# Single changes to a minibinder against a CHRD domain-containing protein

The target is a CHRD domain-containing protein from an unclassified Halalkaliarchaeum.

Target sequence: MVDRTYTSRRTALKLIGIGGGMLLGSGTATADHGGSHPGPTFFARLSDNPSIPGHDKVRSRGRGRVDLEGDSDGTELHFELHVANLEGGAFAAHIHGEGRADGPIWVTLYEGEPINDEKLTGTIRDDDVDKSVGTVRNLIWNELVEGNGVVNVHTKFESGGEIAGIVRPRPVGGWIAV

Starting binder sequence: MRRRRRRARALRREMRRLIRYLPPREAEEYRTALAQMGDNEFLLYFYIRVLEYYLRARGLIRR

This is the structural model for those sequences.
Amino acid sequence: MVDRTYTSRRTALKLIGIGGGMLLGSGTATADHGGSHPGPTFFARLSDNPSIPGHDKVRSRGRGRVDLEGDSDGTELHFELHVANLEGGAFAAHIHGEGRADGPIWVTLYEGEPINDEKLTGTIRDDDVDKSVGTVRNLIWNELVEGNGVVNVHTKFESGGEIAGIVRPRPVGGWIAV
Amino acid sequence: MRRRRRRARALRREMRRLIRYLPPREAEEYRTALAQMGDNEFLLYFYIRVLEYYLRARGLIRR
């Protein structure tokens, strides 16, 4: 099993303080966090969910999660991508647009040698965002918050996408299921 | 700078309007968050959109 965290440790990957601010519950920043973070946050739960537009019927025990965290000015989105139990190795993962798993690629989260049972991190900047969206700020404000982004994970088992999930904003207080 | 403050006040007013549709417990958490955002237009706008998203999903407001 290859963990991108191991690779990133050589490059000083920062994973601290991502989990909703509980460990960061001190100082003036916590007084501002009414909803946990100084910037916008999103999540996507990834599965073989057939209800996602553009996601063909696929049977997979694969699961995944994407967590996104933006700065308070909307200039960057930091992400964590976790994939596990994929039927095939993931060679690509994207945020697709237009609310469809087969929509235009807005952001590439991963492309490379097949991976499985791994966690990856990265940073999305304006140059990483498709020109039709233009900027990270626009991606956050106008697209992701509306549910128009769909993460799709492409594997050797299903090159059109094995697991997918709709990107959703995280509400204040973390009451997503309410 | 003055234009930013005027815009922030309008955004805070809109967020307060939307918060009124929430149940009391959730509304109080959003009011606390609103106070903590100050005049940050980006965060105010973002959380207005988050409120709209979830209020629509619950059928508490129209599009």

All structures and binding outcomes here are computed predictions, and none comes from measurement.

## 1. Tyrosine 54 to glutamate

Changing tyrosine 54 to glutamate, in binder helix 3, is predicted to weaken binding relative to the starting design, which remains the reference. The tyrosine lies against target Pro169 and Pro171 and hydrogen-bonds to the Pro169 backbone. Glutamate keeps only the Pro171 contact, and binder Tyr53 also loses contacts. A carboxylate is probably a poor substitute for an aromatic face beside proline rings.

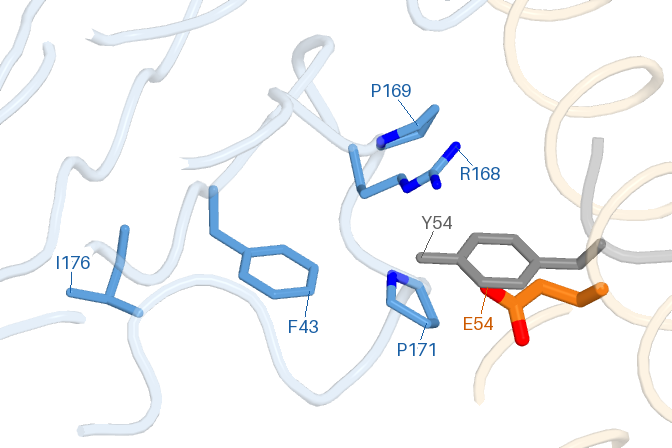
Tyrosine 54 (gray) to glutamate (orange), with target residues in blue, including Pro169 and Pro171. Dashes in these pictures mark polar contacts in a single prediction; the text counts only contacts that most of the models share.

## 2. Arginine 49 to lysine

With arginine 49 changed to lysine in helix 3, predicted affinity increases, and this mutant becomes the reference. Lysine preserves the salt bridge to target Glu146 and the contact with Val145, but gives up a hydrogen bond to the Trp141 backbone. That bond appears dispensable, although the contacts do not explain the gain.

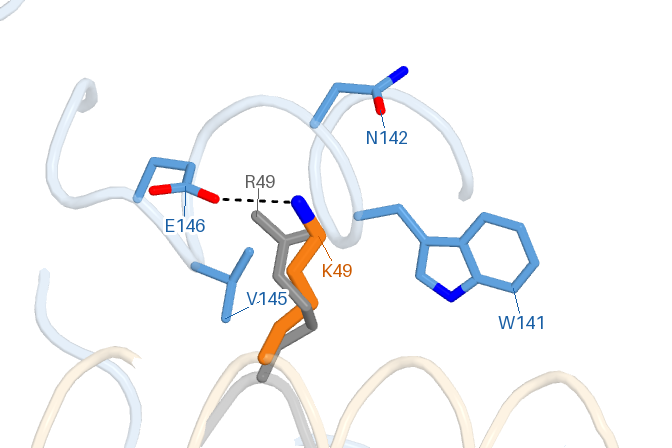
Arginine 49 to lysine, with target Trp141, Val145 and Glu146.

## 3. Phenylalanine 42 to tryptophan

Changing binder phenylalanine 42 to tryptophan decreases predicted affinity sharply. The phenylalanine, in helix 3, sits in a pocket formed by target Pro40, Ser72, Asp73, Gly74, Arg137, Ile140 and Trp141. The mutant cannot be placed reliably on the target, so crowding by the larger ring is only a possible explanation.

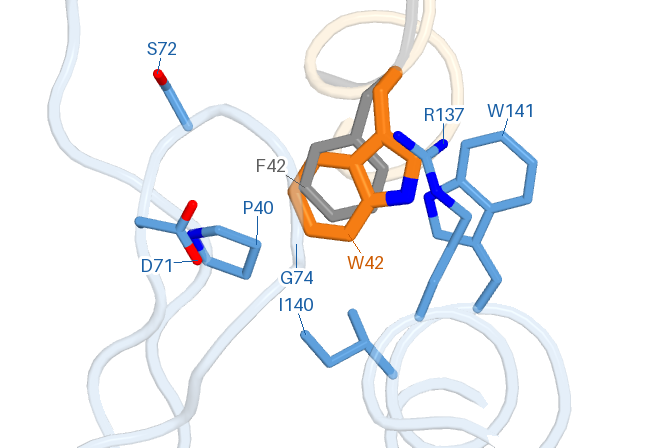
Phenylalanine 42 to tryptophan, overlaid on the reference pose, with target Pro40, Ser72, Arg137 and Trp141.

## 4. Tyrosine 54 to histidine

The change of tyrosine 54 to histidine is predicted to weaken binding greatly. Histidine retains the hydrogen bond to the target Pro169 backbone and the contact with Pro171, but no longer rests against Pro169, and the binder shifts. Glutamate also loses this packing, which suggests that the hydrogen bond alone is insufficient.

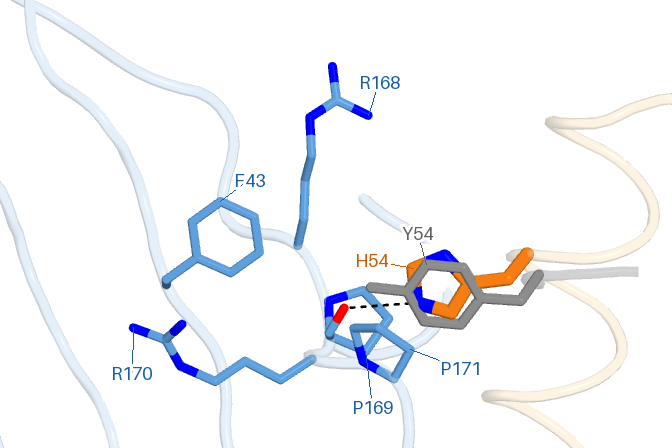
Tyrosine 54 to histidine, with target Pro169, Arg170 and Pro171.

## 5. Alanine 33 to valine

When alanine 33 is changed to valine in helix 2, predicted affinity decreases. In the reference, alanine touches target His37 and Val172, whereas valine touches only Val172. Elsewhere, binder Leu43 gains target Pro40 and binder Tyr53 loses target Glu146. The branched side chain may be too bulky for this close approach.

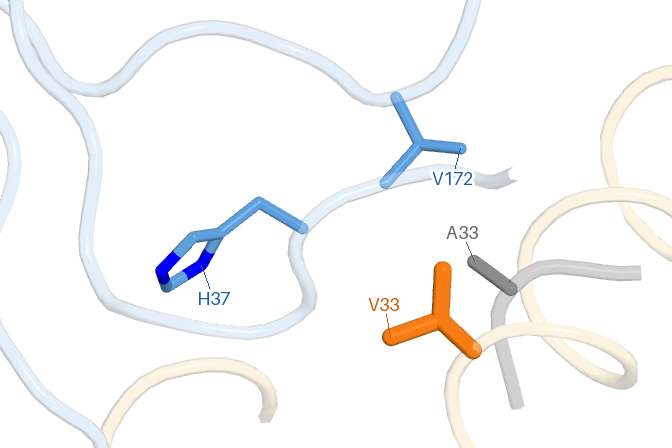
Alanine 33 to valine, with target His37 and Val172.

## 6. Methionine 37 to leucine

Changing binder methionine 37 to leucine, also in helix 2, is predicted to weaken binding. The side chain trades target His37 for Pro38. New contacts from binder Leu43 and Tyr47 to the same target loop do not compensate, so the flexible methionine's reach to His37 may matter more.

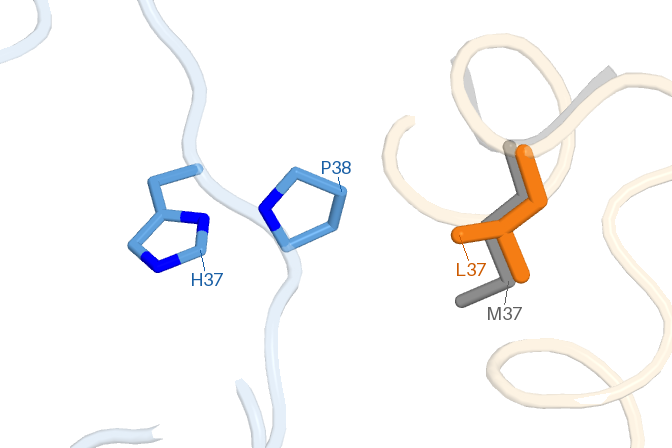
Methionine 37 to leucine, with target His37 and Pro38.

## 7. Tyrosine 47 to phenylalanine

The helix 3 change of tyrosine 47 to phenylalanine brings a large decrease in predicted affinity. The reference tyrosine contacts target His37 and Val172 and hydrogen-bonds to the Gly39 backbone, while the mutant yields no dependable bound model. Because only the hydroxyl is removed, that hydrogen bond is probably an important anchor.

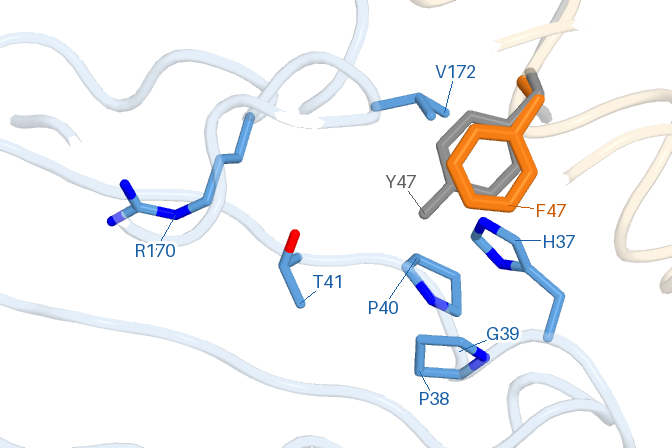
Tyrosine 47 to phenylalanine, overlaid on the reference pose, with target His37, Gly39 and Val172.

## 8. Tyrosine 30 to methionine

Changing tyrosine 30 to methionine in helix 2 is predicted to weaken binding substantially. Tyrosine lies against target Val172 and hydrogen-bonds to its backbone, whereas methionine meets Trp175 instead. Binder Ala33 also loses target Val172, and binder Tyr53 loses target Glu146 and Arg168. The tyrosine thus seems to help position both helices.

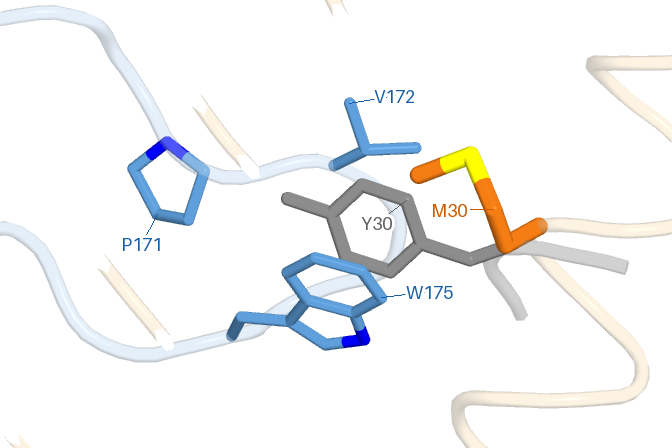
Tyrosine 30 to methionine, with target Pro171, Val172 and Trp175.

## 9. Phenylalanine 46 to valine

The change of phenylalanine 46 to valine in helix 3 is predicted to strengthen binding, and it joins Lys49 in the new reference. Valine keeps target Pro40 and Ile140, gives up target Phe42 and Val145, and gains Trp141. Binder Tyr47 now reaches target Pro40, although binder Tyr53 loses target Glu146. A smaller hydrophobic side chain may let the helix settle more favorably.

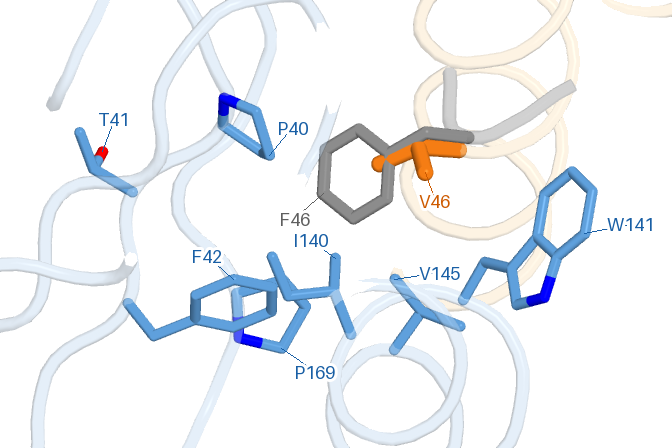
Phenylalanine 46 to valine, with target Pro40, Phe42, Ile140, Trp141 and Val145.

## 10. Tyrosine 45 to methionine

With tyrosine 45 changed to methionine in helix 3, predicted affinity decreases. Both side chains contact target Trp141. In the mutant, binder Lys49 gains packing and a backbone hydrogen bond with that tryptophan, while binder Phe42 loses touch with it. The aromatic grouping around Trp141 may be worth more than the new lysine contacts.

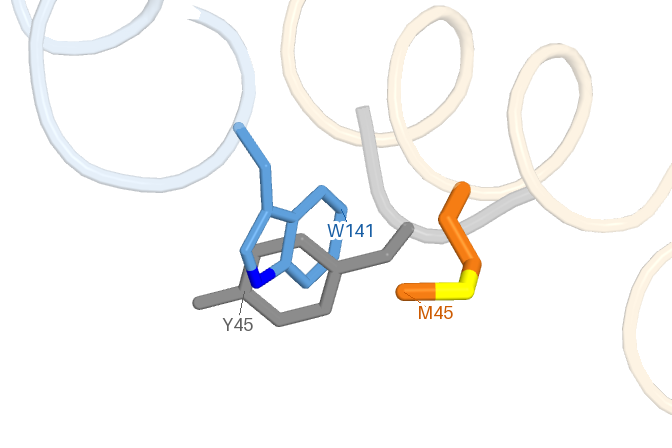
Tyrosine 45 to methionine, with target Trp141.

## 11. Phenylalanine 42 to tryptophan

Changing binder phenylalanine 42 to tryptophan, now alongside Val46, is predicted to weaken binding. Tryptophan touches the same pocket residues as phenylalanine, and binder Tyr47 gains packing against target Gly39, so the contacts do not explain the loss. The penalty is smaller than in mutant 3, perhaps because Val46 leaves more room one helical turn away.

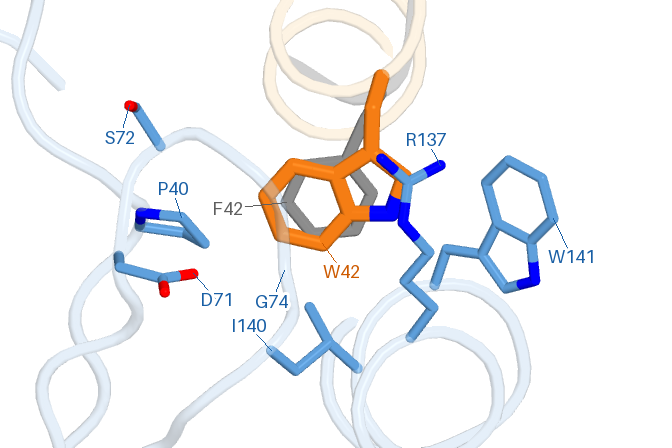
Phenylalanine 42 to tryptophan, with target Pro40, Ser72, Ile140 and Trp141.

## 12. Tyrosine 47 to serine

When tyrosine 47 is changed to serine, predicted affinity decreases steeply. The tyrosine spans target His37, Pro40 and Val172 while bonding to the Gly39 backbone, and without it the binder's placement is uncertain. Serine has a hydroxyl but is probably too short to deliver it. Together with mutant 7, this suggests that both ring and hydroxyl are needed.

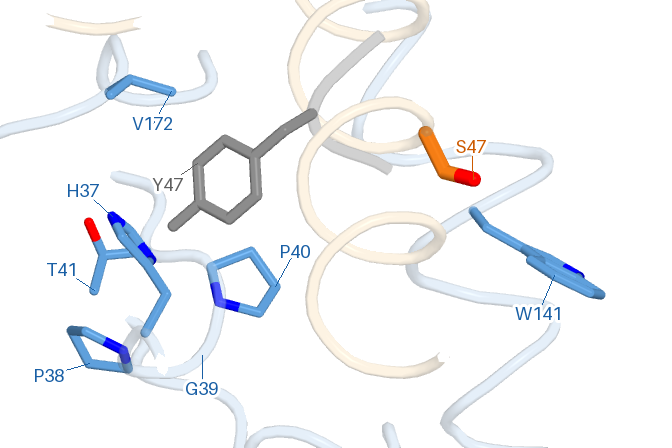
Tyrosine 47 to serine, overlaid on the reference pose, with target His37, Gly39, Pro40 and Val172.

## 13. Methionine 37 to isoleucine

The change of binder methionine 37 to isoleucine decreases predicted affinity. Isoleucine only grazes target His37, and binder Ala33 and Tyr47 lose that histidine as well, despite gains elsewhere at target Pro38 and Arg168. As with leucine, a branched side chain appears less able than methionine to hold His37 against the binder.

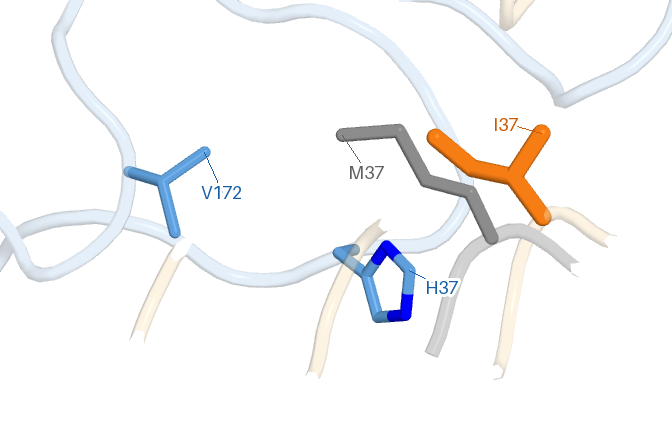
Methionine 37 to isoleucine, with target His37 and Val172.

## 14. Tyrosine 30 to phenylalanine

Changing tyrosine 30 to phenylalanine is predicted to weaken binding. Lacking the hydroxyl that bonds to the target Val172 backbone, the ring leaves Val172 for Trp175. The binder shifts, and its Tyr54 loses both packing and hydrogen bonding with target Pro169. The loss is milder than with methionine, which hints that the ring has some value, although the references differ.

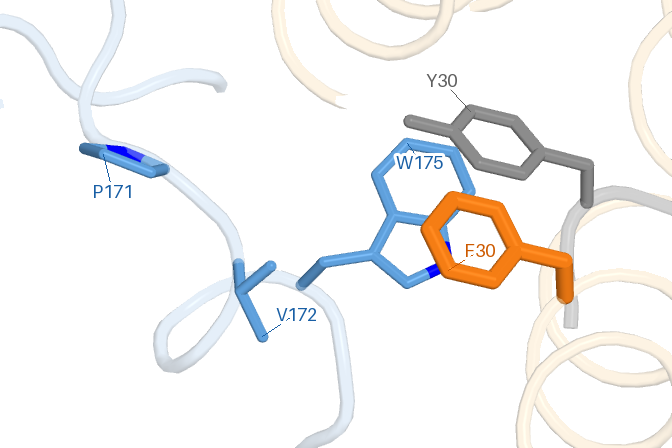
Tyrosine 30 to phenylalanine, with target Pro171, Val172 and Trp175.

## 15. Tyrosine 53 to aspartate

With tyrosine 53 changed to aspartate in helix 3, predicted affinity decreases greatly. The reference tyrosine rests against target Pro169, and the mutant has no reliably modelled position on the target. Aspartate removes a broad packing surface, and its charge may also be repelled by nearby target Glu146.

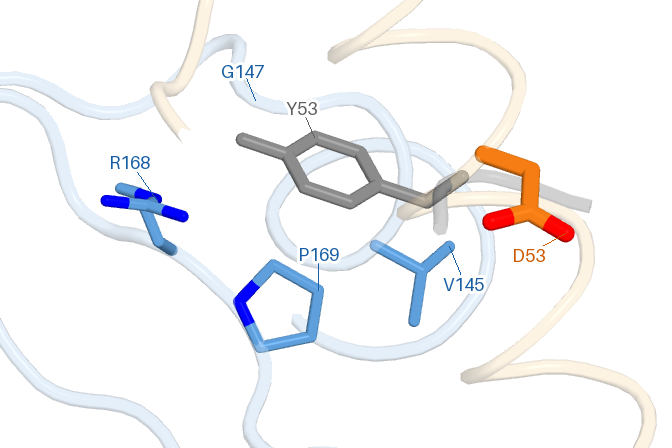
Tyrosine 53 to aspartate, overlaid on the reference pose, with target Val145, Arg168 and Pro169.

## Final design and target preferences

The best design is mutant 9, which combines arginine 49 to lysine with phenylalanine 46 to valine. Its predicted affinity is far higher than that of the starting design, and its interface is modelled with confidence.

Final binder sequence: MRRRRRRARALRREMRRLIRYLPPREAEEYRTALAQMGDNEFLLYVYIKVLEYYLRARGLIRR

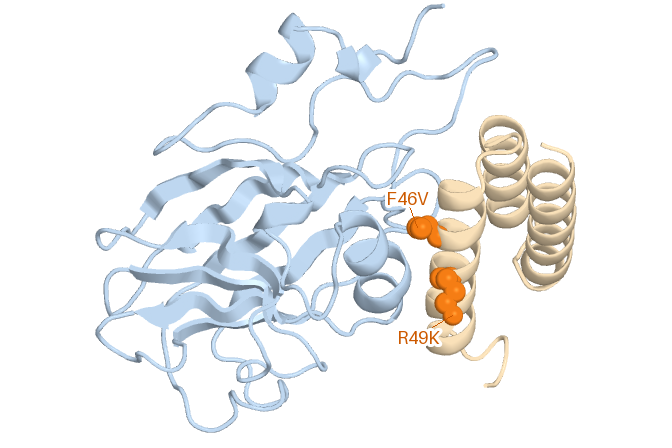
The final complex, with the target in pale blue, the binder in pale orange, and binder Val46 and Lys49 as orange spheres.

The predictions favor tyrosines that both lie against the target's loops and hydrogen-bond to their backbone: binder Tyr30 bonds to target Val172, Tyr47 to target Gly39, and Tyr54 to target Pro169. They also favor aromatic packing, with binder Phe42 in the pocket beside target Ile140, Tyr45 against target Trp141, and Tyr53 against target Pro169. Target His37 is best served, among the residues tried, by a small alanine at binder position 33 and a flexible methionine at 37. Position 46 prefers compact valine to phenylalanine, and position 49 prefers lysine to arginine opposite target Glu146.

The predictions disfavor removing the hydroxyl at binder position 30 or 47, shortening 47, enlarging 42, branching at 33 or 37, and replacing the ring at 45 with methionine. Beside the target's prolines, they argue against aspartate at binder position 53 and glutamate or histidine at 54.